# Fitting a minibinder to a NUDIX hydrolase

A surface that mixes greasy side chains with histidines and charged groups poses an awkward chemical problem. A binder must cover the nonpolar parts while leaving each polar group access to water or a suitable partner. The target here, a NUDIX hydrolase from Actinomycetota (possibly one domain of it), has such a surface.

Target sequence: MVDDERVTIKHATASAFVFCCLPAGWRIGLIVHPIFGRLMLPGGHVEPEESAPEAALREVTEESGLSVRLVAGPAARLPSGFPQSAVRVPPPWWILEQPIPADHHLAQPHLHIDHLYVAVADSPEPVSAAAHPFGWHSAAGLAGLPMFADTRMLAGALFGWLAEPGGLAGCAGDLAADGGAGI

The starting minibinder has 71 residues: SEKVYYSDDPEYDLDRGILIFEEDFPGYSFKPEVEEGIDDDGEEYLFVIVTMYDKDGNEVDEKEFDFYKRR

Structure prediction before any mutation:
Amino acid sequence: MVDDERVTIKHATASAFVFCCLPAGWRIGLIVHPIFGRLMLPGGHVEPEESAPEAALREVTEESGLSVRLVAGPAARLPSGFPQSAVRVPPPWWILEQPIPADHHLAQPHLHIDHLYVAVADSPEPVSAAAHPFGWHSAAGLAGLPMFADTRMLAGALFGWLAEPGGLAGCAGDLAADGGAGI
Amino acid sequence: SEKVYYSDDPEYDLDRGILIFEEDFPGYSFKPEVEEGIDDDGEEYLFVIVTMYDKDGNEVDEKEFDFYKRR
Repeated sequence: MVDDERVTIKHATASAFVFCCLPAGWRIGLIVHPIFGRLMLPGGHVEPEESAPEAALREVTEESGLSVRLVAGPAARLPSGFPQSAVRVPPPWWILEQPIPADHHLAQPHLHIDHLYVAVADSPEPVSAAAHPFGWHSAAGLAGLPMFADTRMLAGALFGWLAEPGGLAGCAGDLAADGGAGI
Repeated sequence: SEKVYYSDDPEYDLDRGILIFEEDFPGYSFKPEVEEGIDDDGEEYLFVIVTMYDKDGNEVDEKEFDFYKRR
């Protein structure tokens, strides 16, 4: 006889921290939640026919209308000369499991296995219609905005990484502001 | 009176919305109830009721809305 056991279901999801270098410096792109107006990452479920990085790129375009490219994170690199028989996909910068406190008619208790990517838009202008309102924010501009705490913390860490030598190419607005502030 | 919302992934946005409720009302718990429906025009939607409970398990509020997938 099968025991009555609850099984925690895990849904693969993907999200992206989207950056653009504007004349005034680096900006992060955030969508607005359709019901509650919170600022959050573009993201959604990984569908059966796609990998997590493909889902991240698709969700960014669907929700913001932007064309973006993924940025390689600190993950271990494949050895030189690795066989090409398997298709390499970009690894996420982080994987976080987010419990969803839901026990409703259509779902068992579940969680999101969220695959977090970093992406860059070469232009702040959408190339297609966006499913959600979307905006660009400076690091300082995030203060006091309605965001999840973990998103805010990781966004702050990524702005710090963008400001370091050896990250992405410097953004002219950030360099000018740093040089003009004195010491 | 029901509100109507749209999303490219309504179930994902509902799940993320529950996290917003928990952040906005620390110490409370929330129970979504979701039913699939079809409106008079044949469009599929989620009918959603979110019930809020205090720390003692008493129901203290309830929010209701329809959630459609954007085409």

All structures and outcomes here come from computation, and none from laboratory measurement. Each design adds substitutions to the parent sequence, meaning the best one so far, and is ranked against it.

## Helix 1 and its flanks

Problem: How does D13W+R70F fare, with aromatic rings replacing charges in the binder's helix 1 and tail?

Solution: It ranks worse, and the parent sequence stays. Trp13 keeps the aspartate's contacts with target His33 and Pro34 and spreads onto Ile31, Met40, Glu63 and His132. However, Phe70 loses the arginine's contact with target Ala131, and binder Asp8 loses its hydrogen bond to target His132. More contact at one position does not guarantee a better design.

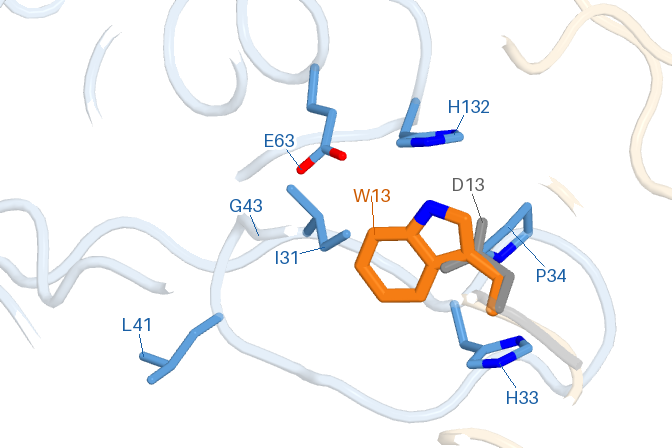
D13W, with the old side chain gray, the new one orange, and target residues including Ile31, His33, Glu63 and His132 blue. The close-ups each come from a single predicted structure, whose polar contacts are dashed; only those that persist from model to model count as bonds in the text.

Problem: What comes of E22Q+P32K, in helix 1 and strand 2?

Solution: The design ranks better and becomes the parent sequence. Gln22 rests on target Pro101 as the glutamate did, while position 32 only grazes the target either way. Binder Glu23 gains packing against target Phe148 and a hydrogen bond to the Ala149 backbone. Making this acidic binder less negative may help, but neither substitution is tested alone.

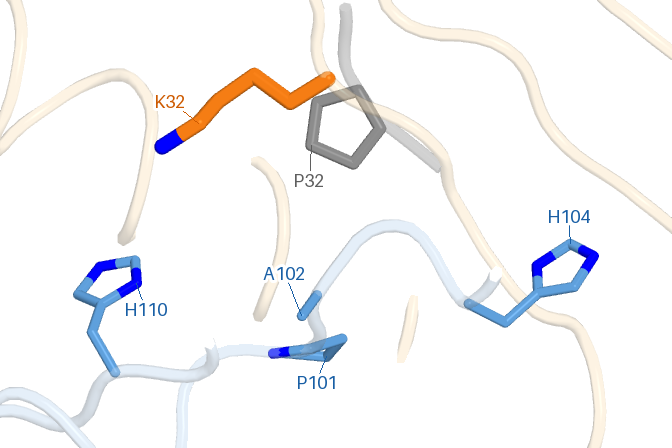
P32K with target Pro101, Ala102, His104 and His110.

Problem: Where does S7N+E23M, in strand 1 and helix 1, land?

Solution: It ranks far worse and is dropped. No reliable binding arrangement is predicted, so only the old contacts offer clues. Ser7 merely brushes target His132, whereas Glu23 forms a salt bridge with target Arg38 besides contacting Phe148 and Ala149. Methionine cannot supply that charge pairing, a plausible cost.

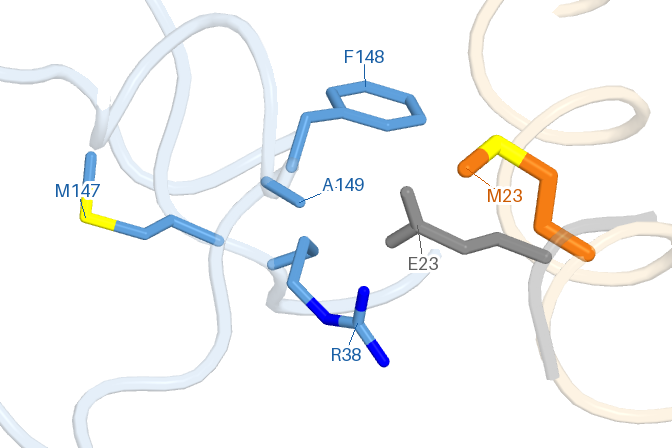
E23M with target Arg38, Met147, Phe148 and Ala149.

Problem: What happens with Y12L+I20N, both in helix 1?

Solution: This pair ranks far worse and is discarded. The binder shifts, and Leu12 lacks the tyrosine's packing against target Gly43 and His45 and its hydrogen bond to Ser15. Asn20 hydrogen-bonds to target Arg38 but gives up the isoleucine's contacts with His33 and Phe36. The new polar bonds probably cannot repay the lost packing.

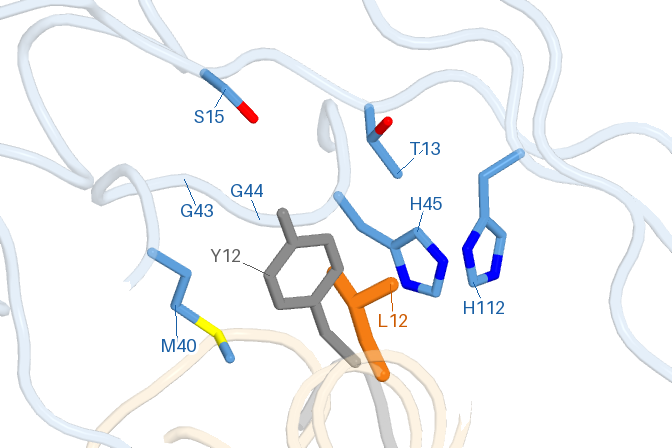
Y12L with target Thr13, Ser15, Gly43, Gly44, His45 and His112.

## Around the target's Phe36 and Arg38

Problem: How does the binder respond to D24N+F67N, in helix 1 and strand 4?

Solution: It ranks far worse, so neither substitution is kept. In the parent sequence, Asp24 makes a second salt bridge to target Arg38, and Phe67 lies against target Ile35. Asparagine offers neither the charge nor the greasy ring. Either loss could explain why the binder can no longer be placed with confidence.

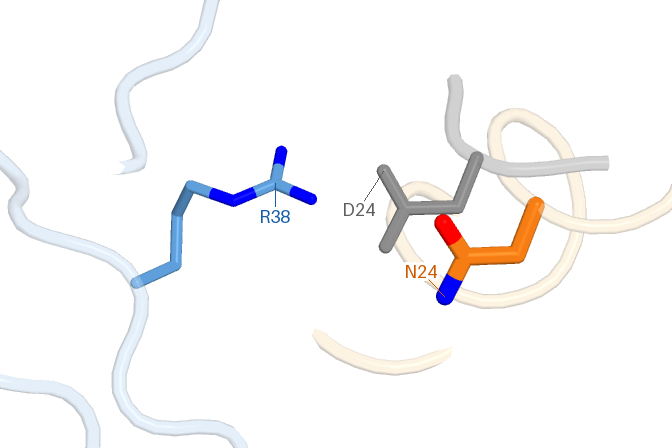
D24N with target Arg38.

Problem: What does G17P+F30D do, in helix 1 and strand 2?

Solution: The result ranks far worse and is set aside. The binder sits differently, with Pro17 skimming target Ile35 where glycine skimmed His33 and Phe36. Asp30 loses the phenylalanine's packing against target Pro101. Proline may distort the helix, and aspartate is a poor partner for a nonpolar ring.

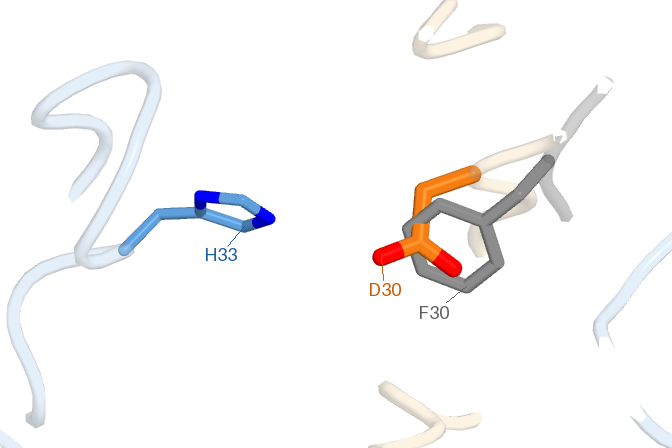
F30D with target His33, the old binder overlaid on the new pose.

Problem: How about G17I+I49T, in helix 1 and strand 3?

Solution: This design ranks better, and both substitutions carry forward. Ile17 packs against target Phe36, which glycine hardly reached, while position 49 has no lasting target contact before or after. Binder Phe65 also reaches Phe36, and binder Arg16 gains a salt bridge to target Glu63 and a hydrogen bond to the Leu41 backbone. Some contacts go, including the bond from binder Tyr12 to target Ser15. Covering Phe36 is the likeliest benefit, although Thr49 could contribute indirectly.

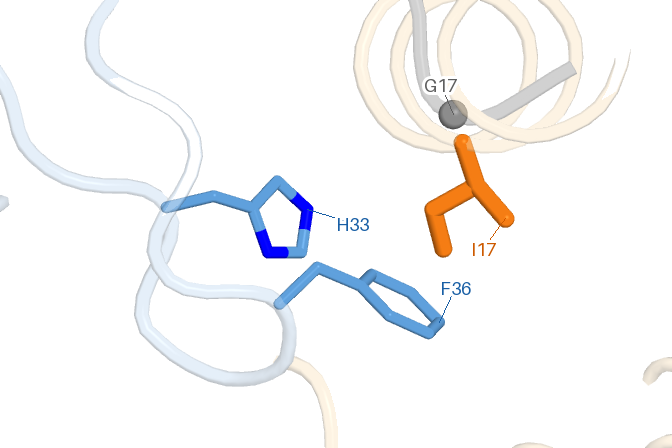
G17I with target His33 and Phe36.

Problem: What follows from D15H+I20E, which moves a negative charge along helix 1?

Solution: It ranks far worse and is rejected, with no dependable complex predicted. In the parent sequence, Asp15 hydrogen-bonds to target His110 and His112, and Ile20 nestles among target His33, Phe36, Arg38 and Phe148. Histidine may fail to reproduce those bonds, and glutamate may be costly to bury among rings, even near an arginine.

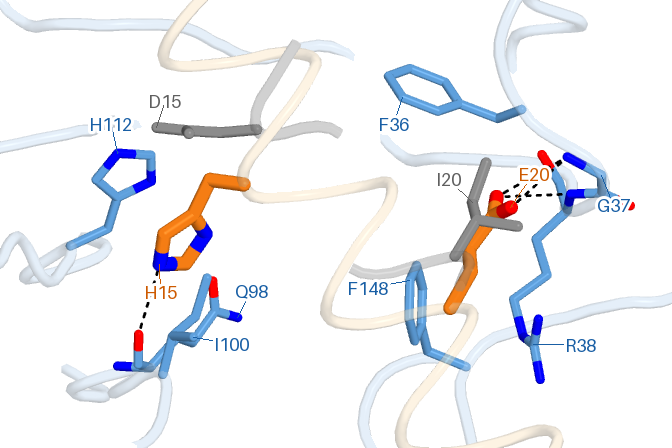
I20E and D15H with target Phe36, Arg38, Ile100, His112 and Phe148.

## The helix face and neighboring strands

Problem: How does I18Y+Q22L, one helical turn apart, compare?

Solution: It ranks worse, leaving the parent sequence in place. Ile18 touches both target Ile100 and Pro101, but Tyr18 keeps only Ile100. Leu22 meets target Pro101 just as glutamine did. The larger ring may fit this loop less well, though the two effects cannot be separated.

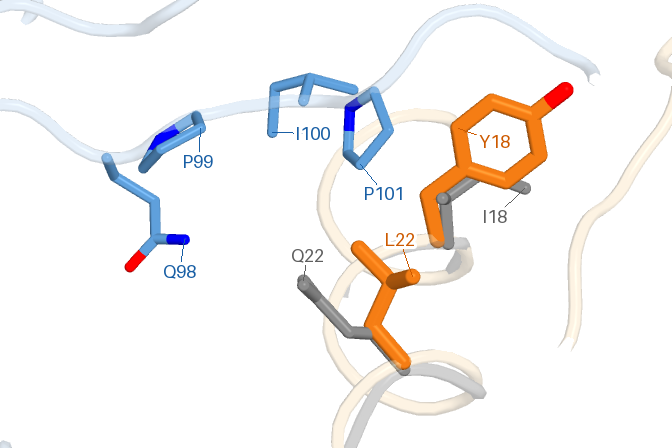
I18Y and Q22L with target Gln98, Pro99, Ile100 and Pro101.

Problem: What is the effect of I20L+F65Y, in helix 1 and strand 4?

Solution: Conservative as it looks, the pair ranks worse and is not kept. Leu20 retains target Phe36, Arg38 and Phe148 but loses His33, while Tyr65 preserves the packing against target Ile35 and Phe36. Binder Arg16 also loses its salt bridge to target Glu63. Side-chain shape may matter at position 20, or the added hydroxyl may suit its greasy surroundings poorly.

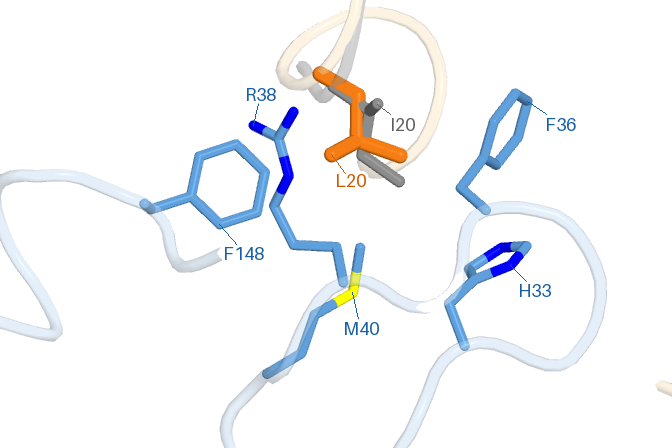
I20L with target His33, Phe36, Arg38, Met40 and Phe148.

Problem: Where does I20T+K32P, in helix 1 and strand 2, stand?

Solution: It ranks far worse, and the parent sequence holds. Thr20 still touches target Phe36 and Arg38 but loses His33 and Phe148. Pro32 settles against target Ala102, where lysine made only glancing contacts nearby. Threonine branches like isoleucine but is smaller and more polar, so it probably underfills the pocket.

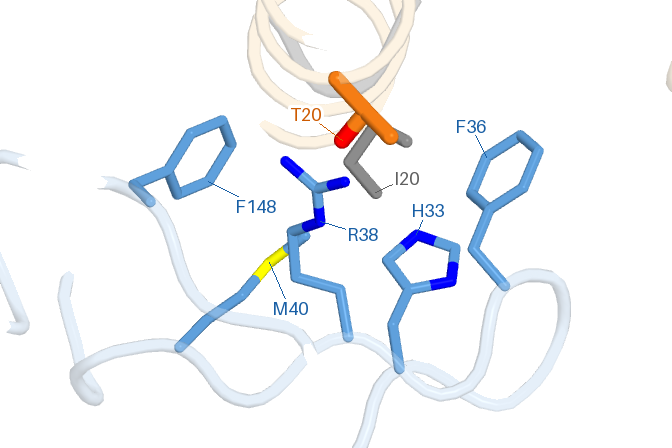
I20T with target His33, Phe36, Arg38, Met40 and Phe148.

Problem: What does F21I+V34N bring, also in helix 1 and strand 2?

Solution: The design ranks far worse and is abandoned. Phe21 lies against target Phe36, which Ile21 scarcely reaches. Neither residue at binder position 34 holds a target contact. Lost ring packing is one possible cause, and another is that asparagine supports a strand less well than valine.

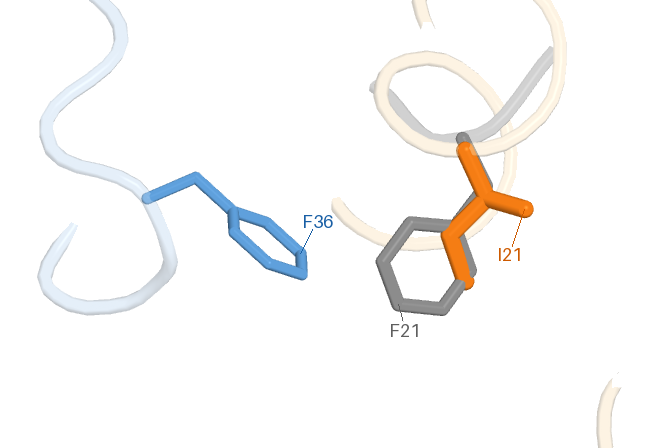
F21I with target Phe36.

Problem: How does K32P+V34I, entirely in strand 2, turn out?

Solution: It ranks better and is the new parent sequence. Lys32 only brushed target Asp103 and His110, and neither new residue steadily touches the target, so contacts do not explain the gain. Since proline is acceptable here, threonine looks the likelier cause of the earlier I20T+K32P result.

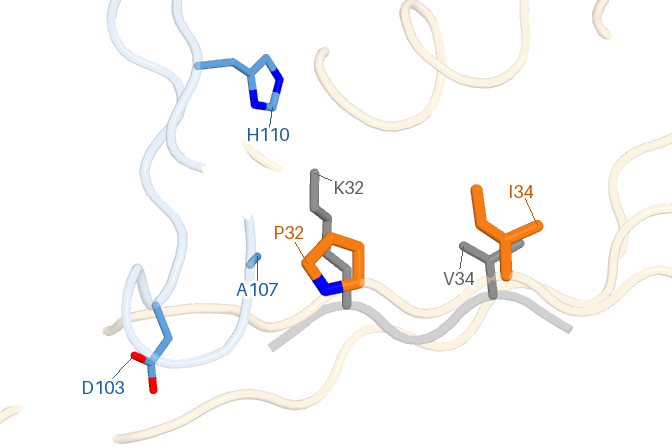
K32P and V34I with target Asp103, Ala107 and His110.

Problem: What about E11D+Y53F, in helix 1 and strand 3?

Solution: It ranks about the same and is not adopted. Either acid at position 11 just grazes target His45, and neither ring at position 53 engages the target. Such mild, peripheral changes seem to matter little.

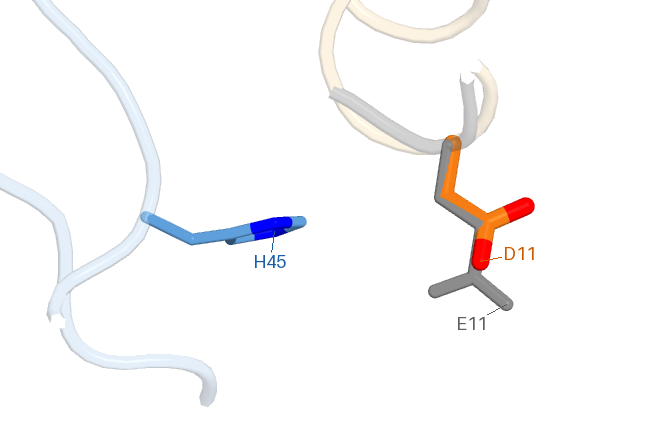
E11D with target His45.

Problem: How does L19R+F21D fare, with two new charges in helix 1?

Solution: This one ranks far worse and is discarded. Leu19 had packed against target Gln98, Ile100 and Phe148, and Phe21 against target Phe36. The binder now lies differently, with neither new residue in steady contact. Charges probably spoil the helix's nonpolar face.

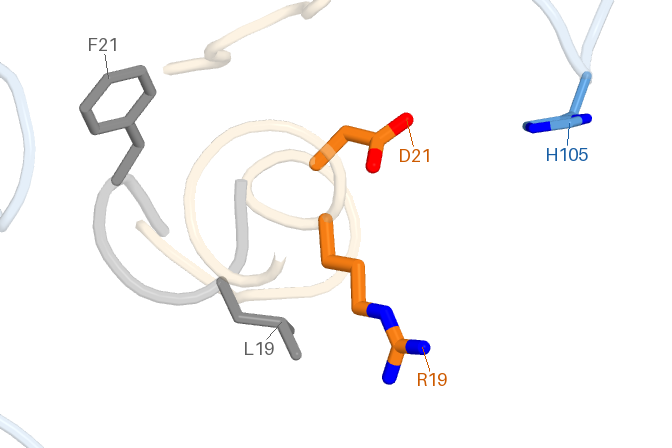
L19R and F21D with target His105, the old binder overlaid on the new pose.

Problem: What results from K3I+Y53G, in strands 1 and 3?

Solution: The ranking is essentially unchanged, so the parent sequence stays. Ile3 leans on target Ile35 as lysine did, suggesting that either side chain's carbons will serve. Position 53 stays clear of the target with or without its ring.

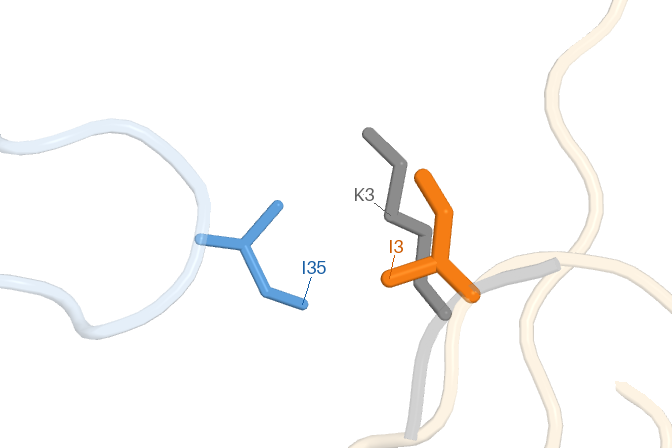
K3I with target Ile35.

## The whole interface

The best design is the one produced by K32P+V34I. It ranks far better than the start, and its interface is predicted with confidence. With Pro32 restored, its net change is G17I+E22Q+V34I+I49T.

Final sequence: SEKVYYSDDPEYDLDRIILIFQEDFPGYSFKPEIEEGIDDDGEEYLFVTVTMYDKDGNEVDEKEFDFYKRR

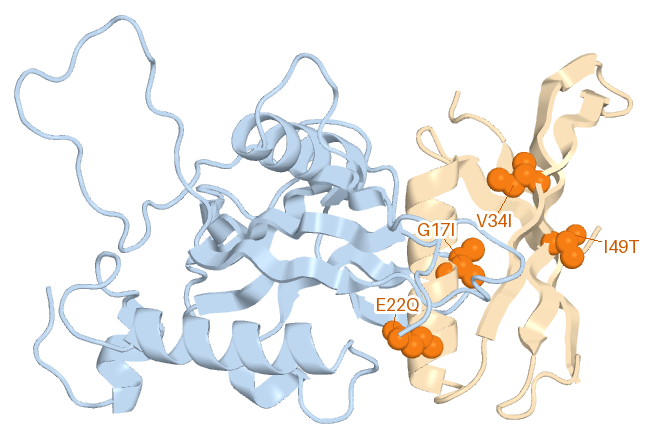
The final complex, with the target pale blue, the binder pale orange, and side chains that differ from the start as orange spheres.

Because substitutions come in pairs, lessons about single positions remain inferences. The predictions favor a binder helix with a nonpolar middle: Ile17 and Phe21 against target Phe36, Ile18 and Leu19 against target Ile100, and Ile20 among target His33, Phe36, Arg38 and Phe148. Every design that replaces Ile20 ranks worse or far worse, even with leucine.

Around that middle, they favor an aromatic Tyr12 over target Gly43 and Gly44, along with matched polar groups. Binder Asp15 pairs with target His110 and His112, binder Arg16 with target Glu63, and binder Glu23 and Asp24 with target Arg38. Binder positions 3, 11 and 53 appear tolerant of the changes tried. The predictions argue against putting charges or proline in the helix's nonpolar middle, shrinking its aromatic side chains, or removing the acids that face target Arg38.